A tyrosine on a helix near the C terminus stands out at the binding site of this target, a YopX protein domain-containing protein. The starting nanobody reaches it with both CDR2 and CDR3. All structures and changes in binding described here are computed from modelled interfaces, not measured.

Target sequence: MEIFTPRKLKFKAWNQEEKLLMRLNSIDCNRGELFKKNHILLQFTGMLDKQEEEIYEMDILLKGNVKYLVRWDEVNTGWCYSLASVPENYKPLLAKEAAEFIRLKSYFED

Starting nanobody: EVQLLESGGGEVQPGGSLRLSCAASGFKVRFYPMSWYRQAPGKQREWVSTIFLGGATDYAESVKGRFTISRDNAKNTLYLQMSSLRAEDTAVYYCAKSPDFLTSRPPASFDYWGQGTLVTVKP

A model of the two together, with the target as the first chain:
């Protein structure tokens, strides 16, 4: 059993000025807090969708023609998902559930 | 139920600054795109700015570079920081809530917006 293995840390970023989603070649850090000026960082959740595509923070997932948004739940400290029409009614996103969705795109795209 | 209360309006000299606030109740601002609109006397209501989920922002060309939209999720409050104010910025300013999180700009008709706060930029 591999416990205590550090997590893989991966990010996409939304460039606010260019309106472009991208992978970064560099990232800034101040006292352990990651940032990039004029960018919104979007963390890899550690989970894969039905097609084994990586799911990132703020991705739109599809199941049965219904769209869901992936977010970080600051209250219960975990990845969660919710319907677009009822965002307050969110549920924990677990790896087995993630594998039942199809990743469409990031919220920021199009 | 859902309520939006704008404040922070007033009179200001050209080139001056104001910060508008919109206190929200009945919902959490972190879950919805939030917008500012304005209406000058005798004119149609005009979109000013939107803040989206995750903190992405967008602005009307007439205010870009001068206005900054932000929110404080802990205070459940939306802000509009206005600087380099001009006479044409004189209007009643309204905050508005989108009906869901996929809307890039709210429709002209809203279910939820406030009563507005008057900003007057002196000649």
């Amino acid at each position: 059993m591999e416990i205590f293995t550090p997590r893989k840390l991966k990010f996409k970023a939304w460039n606010q000025e260019e309106k472009l989603l991208m992978r970064l070649n560099s990232i800034d850090c101040n006292r352990g807090e990651l940032f990039k000026k004029n960018h919104i960082l979007l963390q890899f959740t550690g989970m894969l969708d039905k097609q084994e595509e990586e799911i990132y923070e703020m991705d739109i997932l599809l199941k049965g023609n219904v769209k869901y948004l992936v977010r970080w739940d600051e209250v219960n400290t975990g990845w969660c998902y919710s319907l677009a029409s009822v965002p307050e009614n969110y549920k924990p996103l677990l790896a087995k559930e993630a594998a039942e969705f199809i990743r469409l795109k990031s919220y920021f795209e199009d | 139920e859902v309520q939006l209360l704008e404040s922070g309006g007033g009179e200001v000299q050209p080139g001056g600054s104001l910060r508008l606030s919109c206190a929200a109740s009945g919902f959490k601002v972190r879950f919805y795109p939030m917008s500012w609109y304005r209406q000058a006397p005798g004119k149609q209501r005009e979109w000013v700015s939107t803040i989206f989920l995750g903190g992405a922002t967008d602005y009307a060309e007439s205010v870009k570079g001068r206005f900054t939209i932000s929110r404080d999720n802990a205070k459940n409050t939306l802000y509009l920081q206005m600087s380099s104010l001009r006479a044409e910025d004189t209007a009643v300013y309204y905050c508005a809530k989108s009906p869901d999180f996929l809307t890039s700009r709210p429709p002209a008709s809203f279910d939820y917006w406030g009563q507005g706060t008057l900003v007057t930029v002196k000649p």

The tyrosine is target Y107. Binder F52, L53 and F101 lie against it, and the backbone of F101 forms a hydrogen bond with it. In CDR1, binder F31 and Y32 cover the target strand carrying P87 and E88. Each trial mutates the reference, the best design so far, and is compared with it. All mutations are in the binder.

## Trial 1: positions 27 and 52

With F to R at position 27 and F to I at position 52, the design ranks far lower. In the reference, binder F27 in CDR1 grazes target E88, while binder F52 in CDR2 rests on target Y107. The variant has no reliable modelled placement, so contacts cannot show which mutation is responsible. Neither is kept.

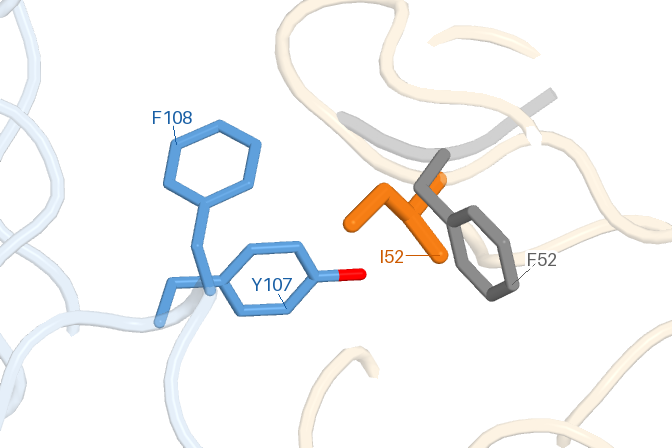
F to I at position 52 near target Y107 and F108, with the old side chain gray, the new one orange and target residues blue. Here and below, any dashes link polar atoms that lie close in one sampled model; only those that persist from model to model count as bonds in the text.

## Trial 2: positions 101 and 108

F to I at position 101 and A to S at position 108, both in CDR3, leave predicted binding essentially unchanged. The isoleucine retains target L69 and A84 and the backbone hydrogen bond to Y107. It trades packing against target L83 and Y107 for contact with P87 and a backbone-to-backbone hydrogen bond with A84, which may be an even exchange. Binder position 108 has no lasting contact in either form. The reference stays.

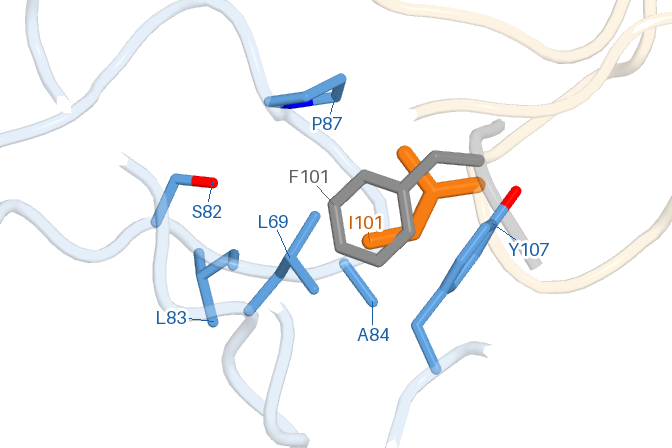
F to I at position 101 among target L69, L83, A84, P87 and Y107.

## Trial 3: position 102

Changing L to F at position 102 gives a design that ranks about level with the reference. The CDR3 leucine touches target A84, and the larger ring also reaches target I60. This added hydrophobic contact brings no evident advantage, and leucine is retained.

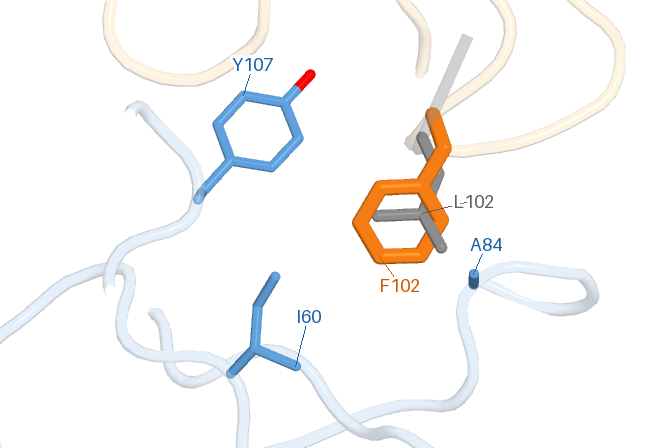
L to F at position 102 beside target I60, A84 and Y107.

## Trial 4: position 33

P to I at position 33 sharply reduces predicted binding. This CDR1 proline only brushes target Y107, and the variant cannot be placed with confidence, so direct contacts explain little. Proline restricts the backbone and may hold the preceding aromatic residues in position. It stays.

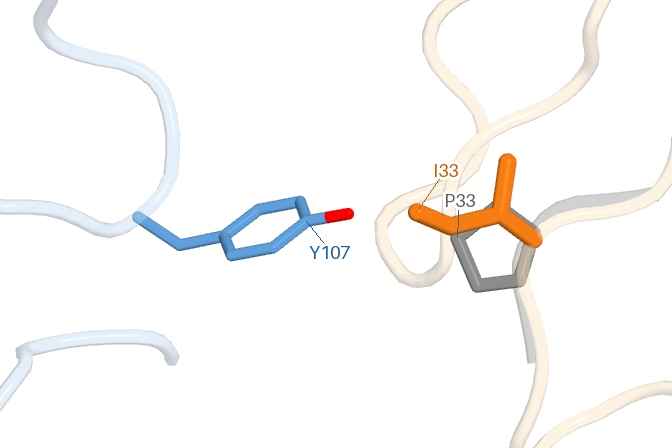
P to I at position 33 near target Y107, with the variant laid onto the reference pose.

## Trial 5: positions 32 and 53

The combination of Y to L at position 32 and L to Y at position 53 underperforms badly in silico. Binder Y32 lies against target P87 and E88 and hydrogen-bonds to the latter, while binder L53 meets target Y107. Leucine lacks the hydroxyl for that bond, and tyrosine might crowd position 53. The variant's pose is too uncertain to separate these possibilities, and both mutations are dropped.

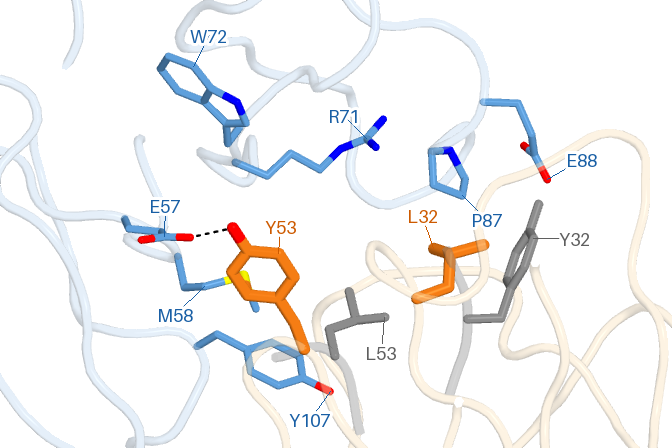
Y to L at position 32 and L to Y at position 53, with target M58, R71, P87, E88 and Y107.

## Trial 6: positions 32 and 53

When Y to I at position 32 accompanies L to N at position 53, the design ranks far lower. No dependable pose emerges. The pair removes the ring and hydroxyl that meet target P87 and E88, and substitutes a polar amide for the hydrocarbon beside target Y107. Either change could be costly, and neither is adopted.

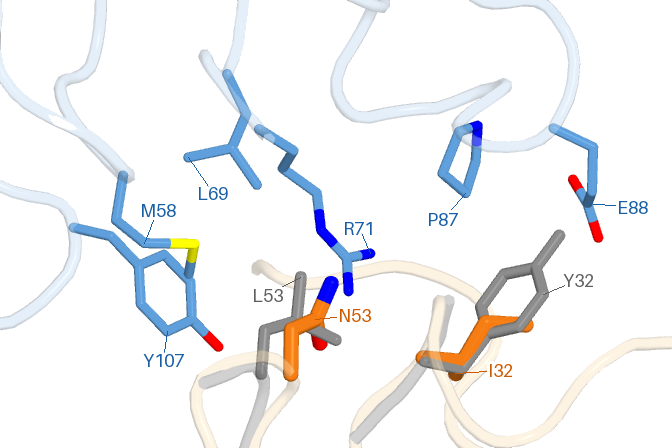
Y to I at position 32 and L to N at position 53, overlaid on the reference pose near target M58, P87, E88 and Y107.

## Trial 7: position 52

On its own, F to I at position 52 greatly reduces predicted binding. The phenylalanine sits against target Y107, whereas the variant finds no convincing fit. This mutation could therefore account for trial 1 by itself. Isoleucine branches at the beta carbon, next to the backbone, and bulk there may disturb CDR2. Binder F52 remains.

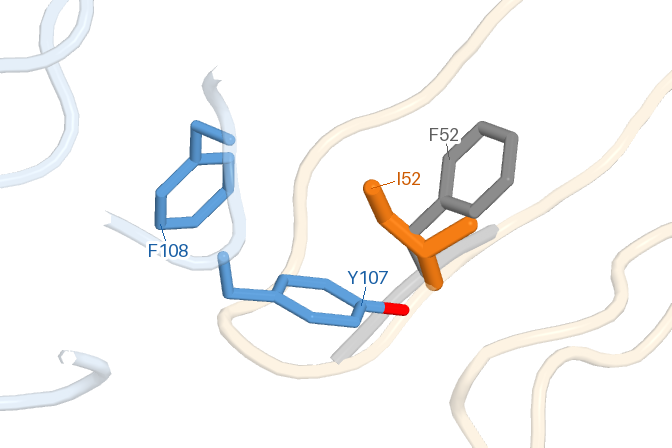
F to I at position 52 beside target Y107 and F108.

## Trial 8: positions 52 and 107

F to L at position 52, together with P to E at position 107, performs about as well as the reference in silico. Leucine preserves the contact with target Y107, and binder position 107 in CDR3 makes no steady contact before or after. Since leucine and isoleucine are isomers, shape seems to matter more than aromaticity at position 52. The reference is unchanged.

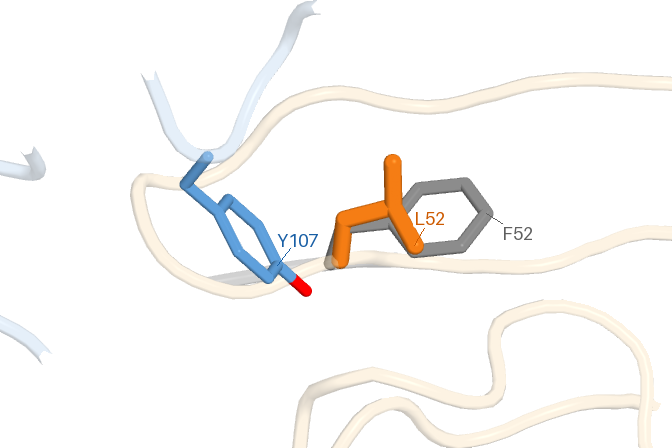
F to L at position 52 beside target Y107.

## Trial 9: position 32

Y to K at position 32 ranks far below the reference. A positive charge might seem suited to target E88, but the variant has no trustworthy pose. A flexible lysine probably cannot replace a flat ring that both covers target P87 and presents a hydroxyl to E88. The tyrosine is kept.

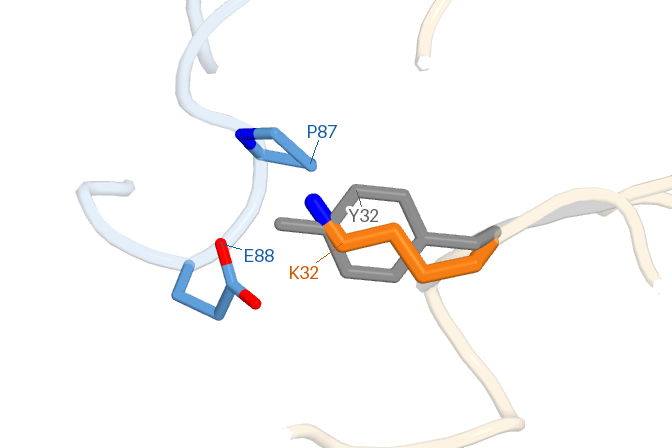
Y to K at position 32, laid onto the reference pose beside target P87 and E88.

## Trial 10: positions 53 and 100

With L to D at position 53 and D to G at position 100, predicted binding is severely reduced. The variant cannot be positioned reliably. Aspartate would bring a charge to the nonpolar contact with target Y107, while glycine may loosen CDR3 where binder D100 skims target A84 and S85. The effects cannot be separated, and both mutations are discarded.

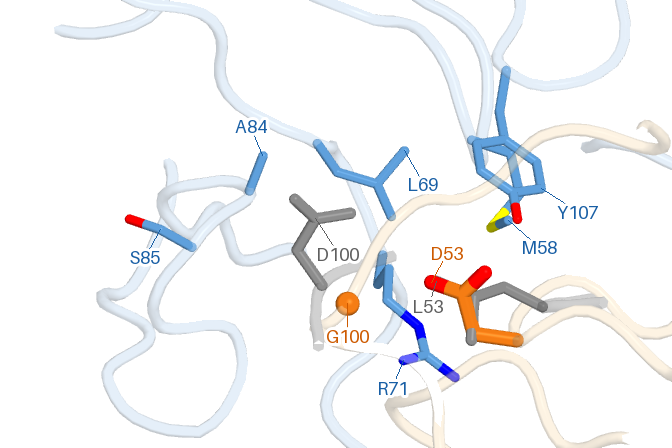
L to D at position 53 and D to G at position 100, overlaid on the reference pose with target M58, A84, S85 and Y107.

## Trial 11: position 52

F to Y at position 52 makes little difference to predicted binding. Either ring rests on target Y107, so the hydroxyl appears to be tolerated. Elsewhere, binder R105 comes close to the similarly charged target K19, with no clear net penalty. Phenylalanine stays.

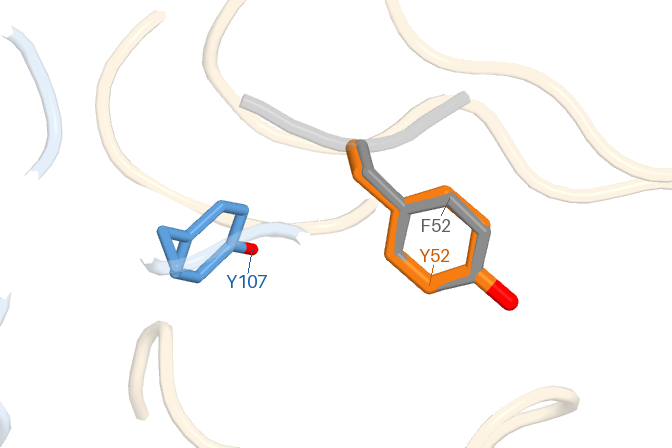
F to Y at position 52 beside target Y107.

## Trial 12: positions 27 and 54

A design with F to R at position 27 and G to L at position 54 outperforms the reference in silico. Binder R27 turns a glancing contact with target E88 into a salt bridge. In CDR2, where glycine scarcely reaches target I40, M58 and F108, leucine settles against I40 and M58. Binder L53 also gains target M58 and binder L102 gains target I60, although binder R30 loses its backbone hydrogen bond to target R71.

Charge pairing and fuller burial of a hydrophobic patch are both plausible causes, and this trial isolates neither. Both mutations enter the new reference.

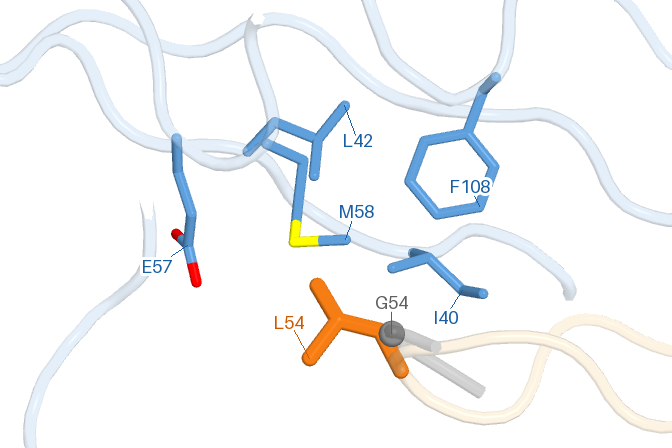
G to L at position 54 among target I40, L42, E57, M58 and F108.

## Trial 13: position 52

In this new background, F to I at position 52 ranks lower. Isoleucine touches target F108 as well as Y107, and that F108 gains contact with binder L54 while losing binder A56. The shift is consistent with a branched residue reseating CDR2 unfavorably, even as it reaches more of the target. The mutation is not kept.

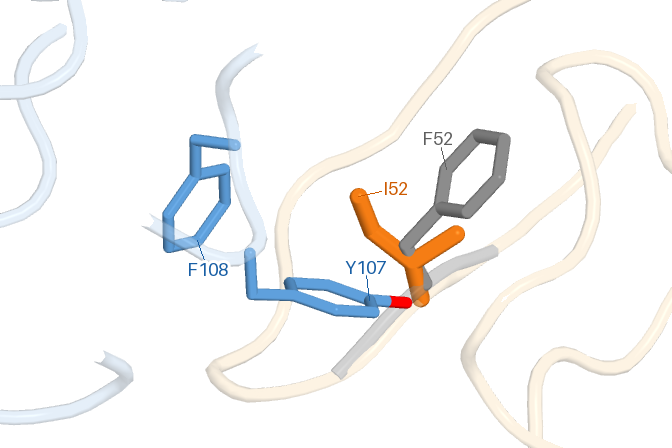
F to I at position 52 with target Y107 and F108.

## Trial 14: position 101

F to V at position 101 improves predicted binding. In the current reference, the phenylalanine contacts target L69, L83, A84, P87 and Y107, and its backbone hydrogen-bonds to A84 and Y107. Valine preserves those bonds and the packing against target L69, A84 and P87, but gives up the rest. Binder D100 also loses its contact with target A84.

These losses do not explain the gain. A compact side chain may let the backbone pair with the target strand under less strain. Beta branching alone seems insufficient, since the larger isoleucine is neutral in trial 2, albeit in another background. Binder V101 joins the reference.

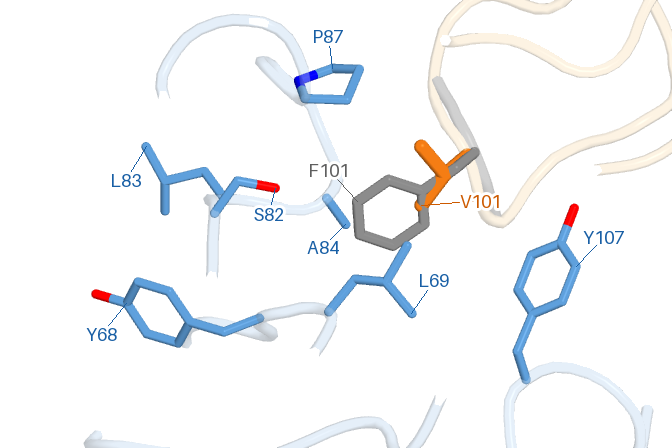
F to V at position 101 among target L69, L83, A84, P87 and Y107.

## Trial 15: positions 52 and 103

Pairing F to I at position 52 with T to P at position 103 underperforms by a wide margin in silico. Binder F52 now only grazes target Y107, whereas isoleucine presses against Y107 and F108. Proline also meets target Y107, where threonine has no lasting contact, and binder L102 loses target K67. The new contacts may come at the price of distorted loops. Neither mutation is carried forward.

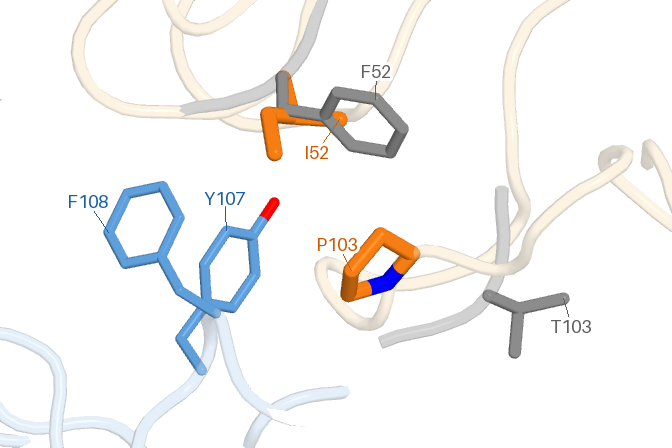
F to I at position 52 and T to P at position 103 near target Y107 and F108.

## Trial 16: position 52

F to I at position 52, now alone, reduces predicted binding, though less than the preceding pair. A light touch on target Y107 again becomes packing against Y107 and F108, so the cost may lie in loop geometry. The comparison suggests that proline adds to the loss in trial 15. The reference holds.

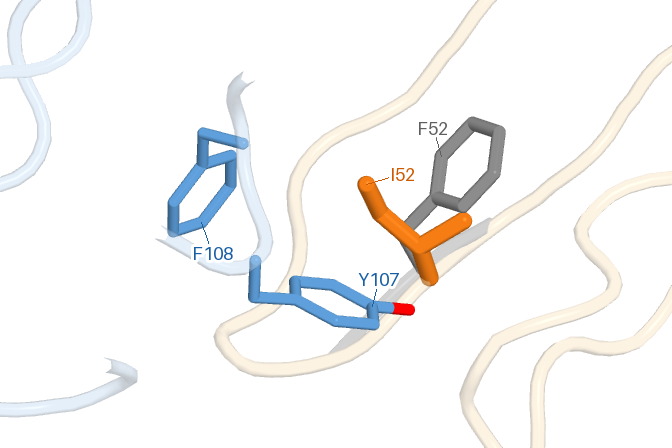
F to I at position 52 next to target Y107 and F108.

## Trial 17: position 52

With F to Y at position 52, the design ranks about the same. Tyrosine sits more fully against target Y107, binder D58 gains a salt bridge with target K19, and binder D100 regains target A84. These additions bring no clear predicted benefit, and phenylalanine is retained.

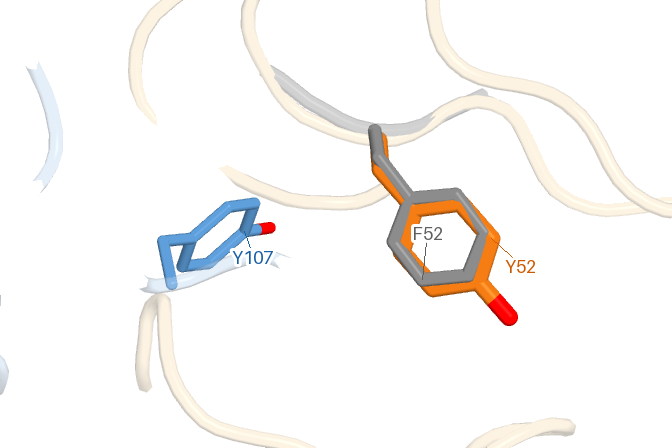
F to Y at position 52 next to target Y107.

## Trial 18: positions 103 and 107

T to P at position 103 and P to E at position 107 together rank lower. As in trial 15, the new proline meets target Y107 while binder L102 loses target K67. Binder position 107 still has no steady contact, and binder T57 gains a backbone hydrogen bond to target Q16. Because the glutamate is tolerated in trial 8, proline reshaping CDR3 is the likelier cause, though it is never tested alone. Both mutations are dropped.

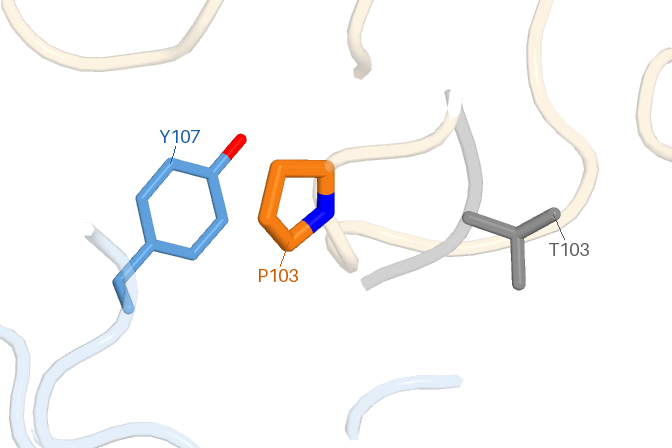
T to P at position 103 near target Y107, with the old binder laid onto the new pose.

## The resulting design

The best design carries F to R at position 27, G to L at position 54 and F to V at position 101. It ranks far higher than the start, and its interface is predicted with moderate confidence.

Final nanobody: EVQLLESGGGEVQPGGSLRLSCAASGRKVRFYPMSWYRQAPGKQREWVSTIFLLGATDYAESVKGRFTISRDNAKNTLYLQMSSLRAEDTAVYYCAKSPDVLTSRPPASFDYWGQGTLVTVKP

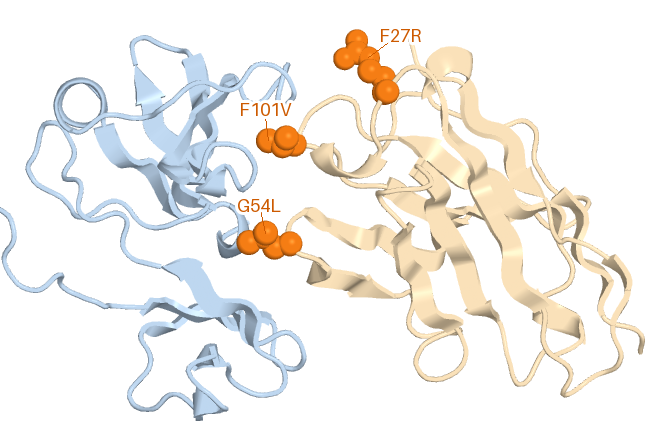
The whole final complex, with the target pale blue, the binder pale orange and side chains that differ from the start as orange spheres.

## What the target favors

In CDR1, the predictions favor aromatic cover over target P87 and E88, supplied by binder F31 and the hydrogen-bonding Y32. Beside them, binder R27 and R30 form salt bridges with target E88 and E74, respectively. In CDR2, they favor leucines at positions 53 and 54, spanning target Y107, M58 and I40, although the contributions of binder R27 and L54 remain unseparated. In CDR3, they favor a compact valine at position 101, its backbone bonded to target A84 and Y107, followed by a hydrophobic residue at position 102.

Binder position 52 accepts phenylalanine, tyrosine or leucine, but isoleucine reduces predicted binding in every background tried. The predictions also argue against replacing binder Y32 or P33 and, less directly, against polar residues at position 53 or proline at position 103. Extra contact around target Y107 does not by itself raise a design's rank, and side chains that suit the shape of their loop appear to matter more.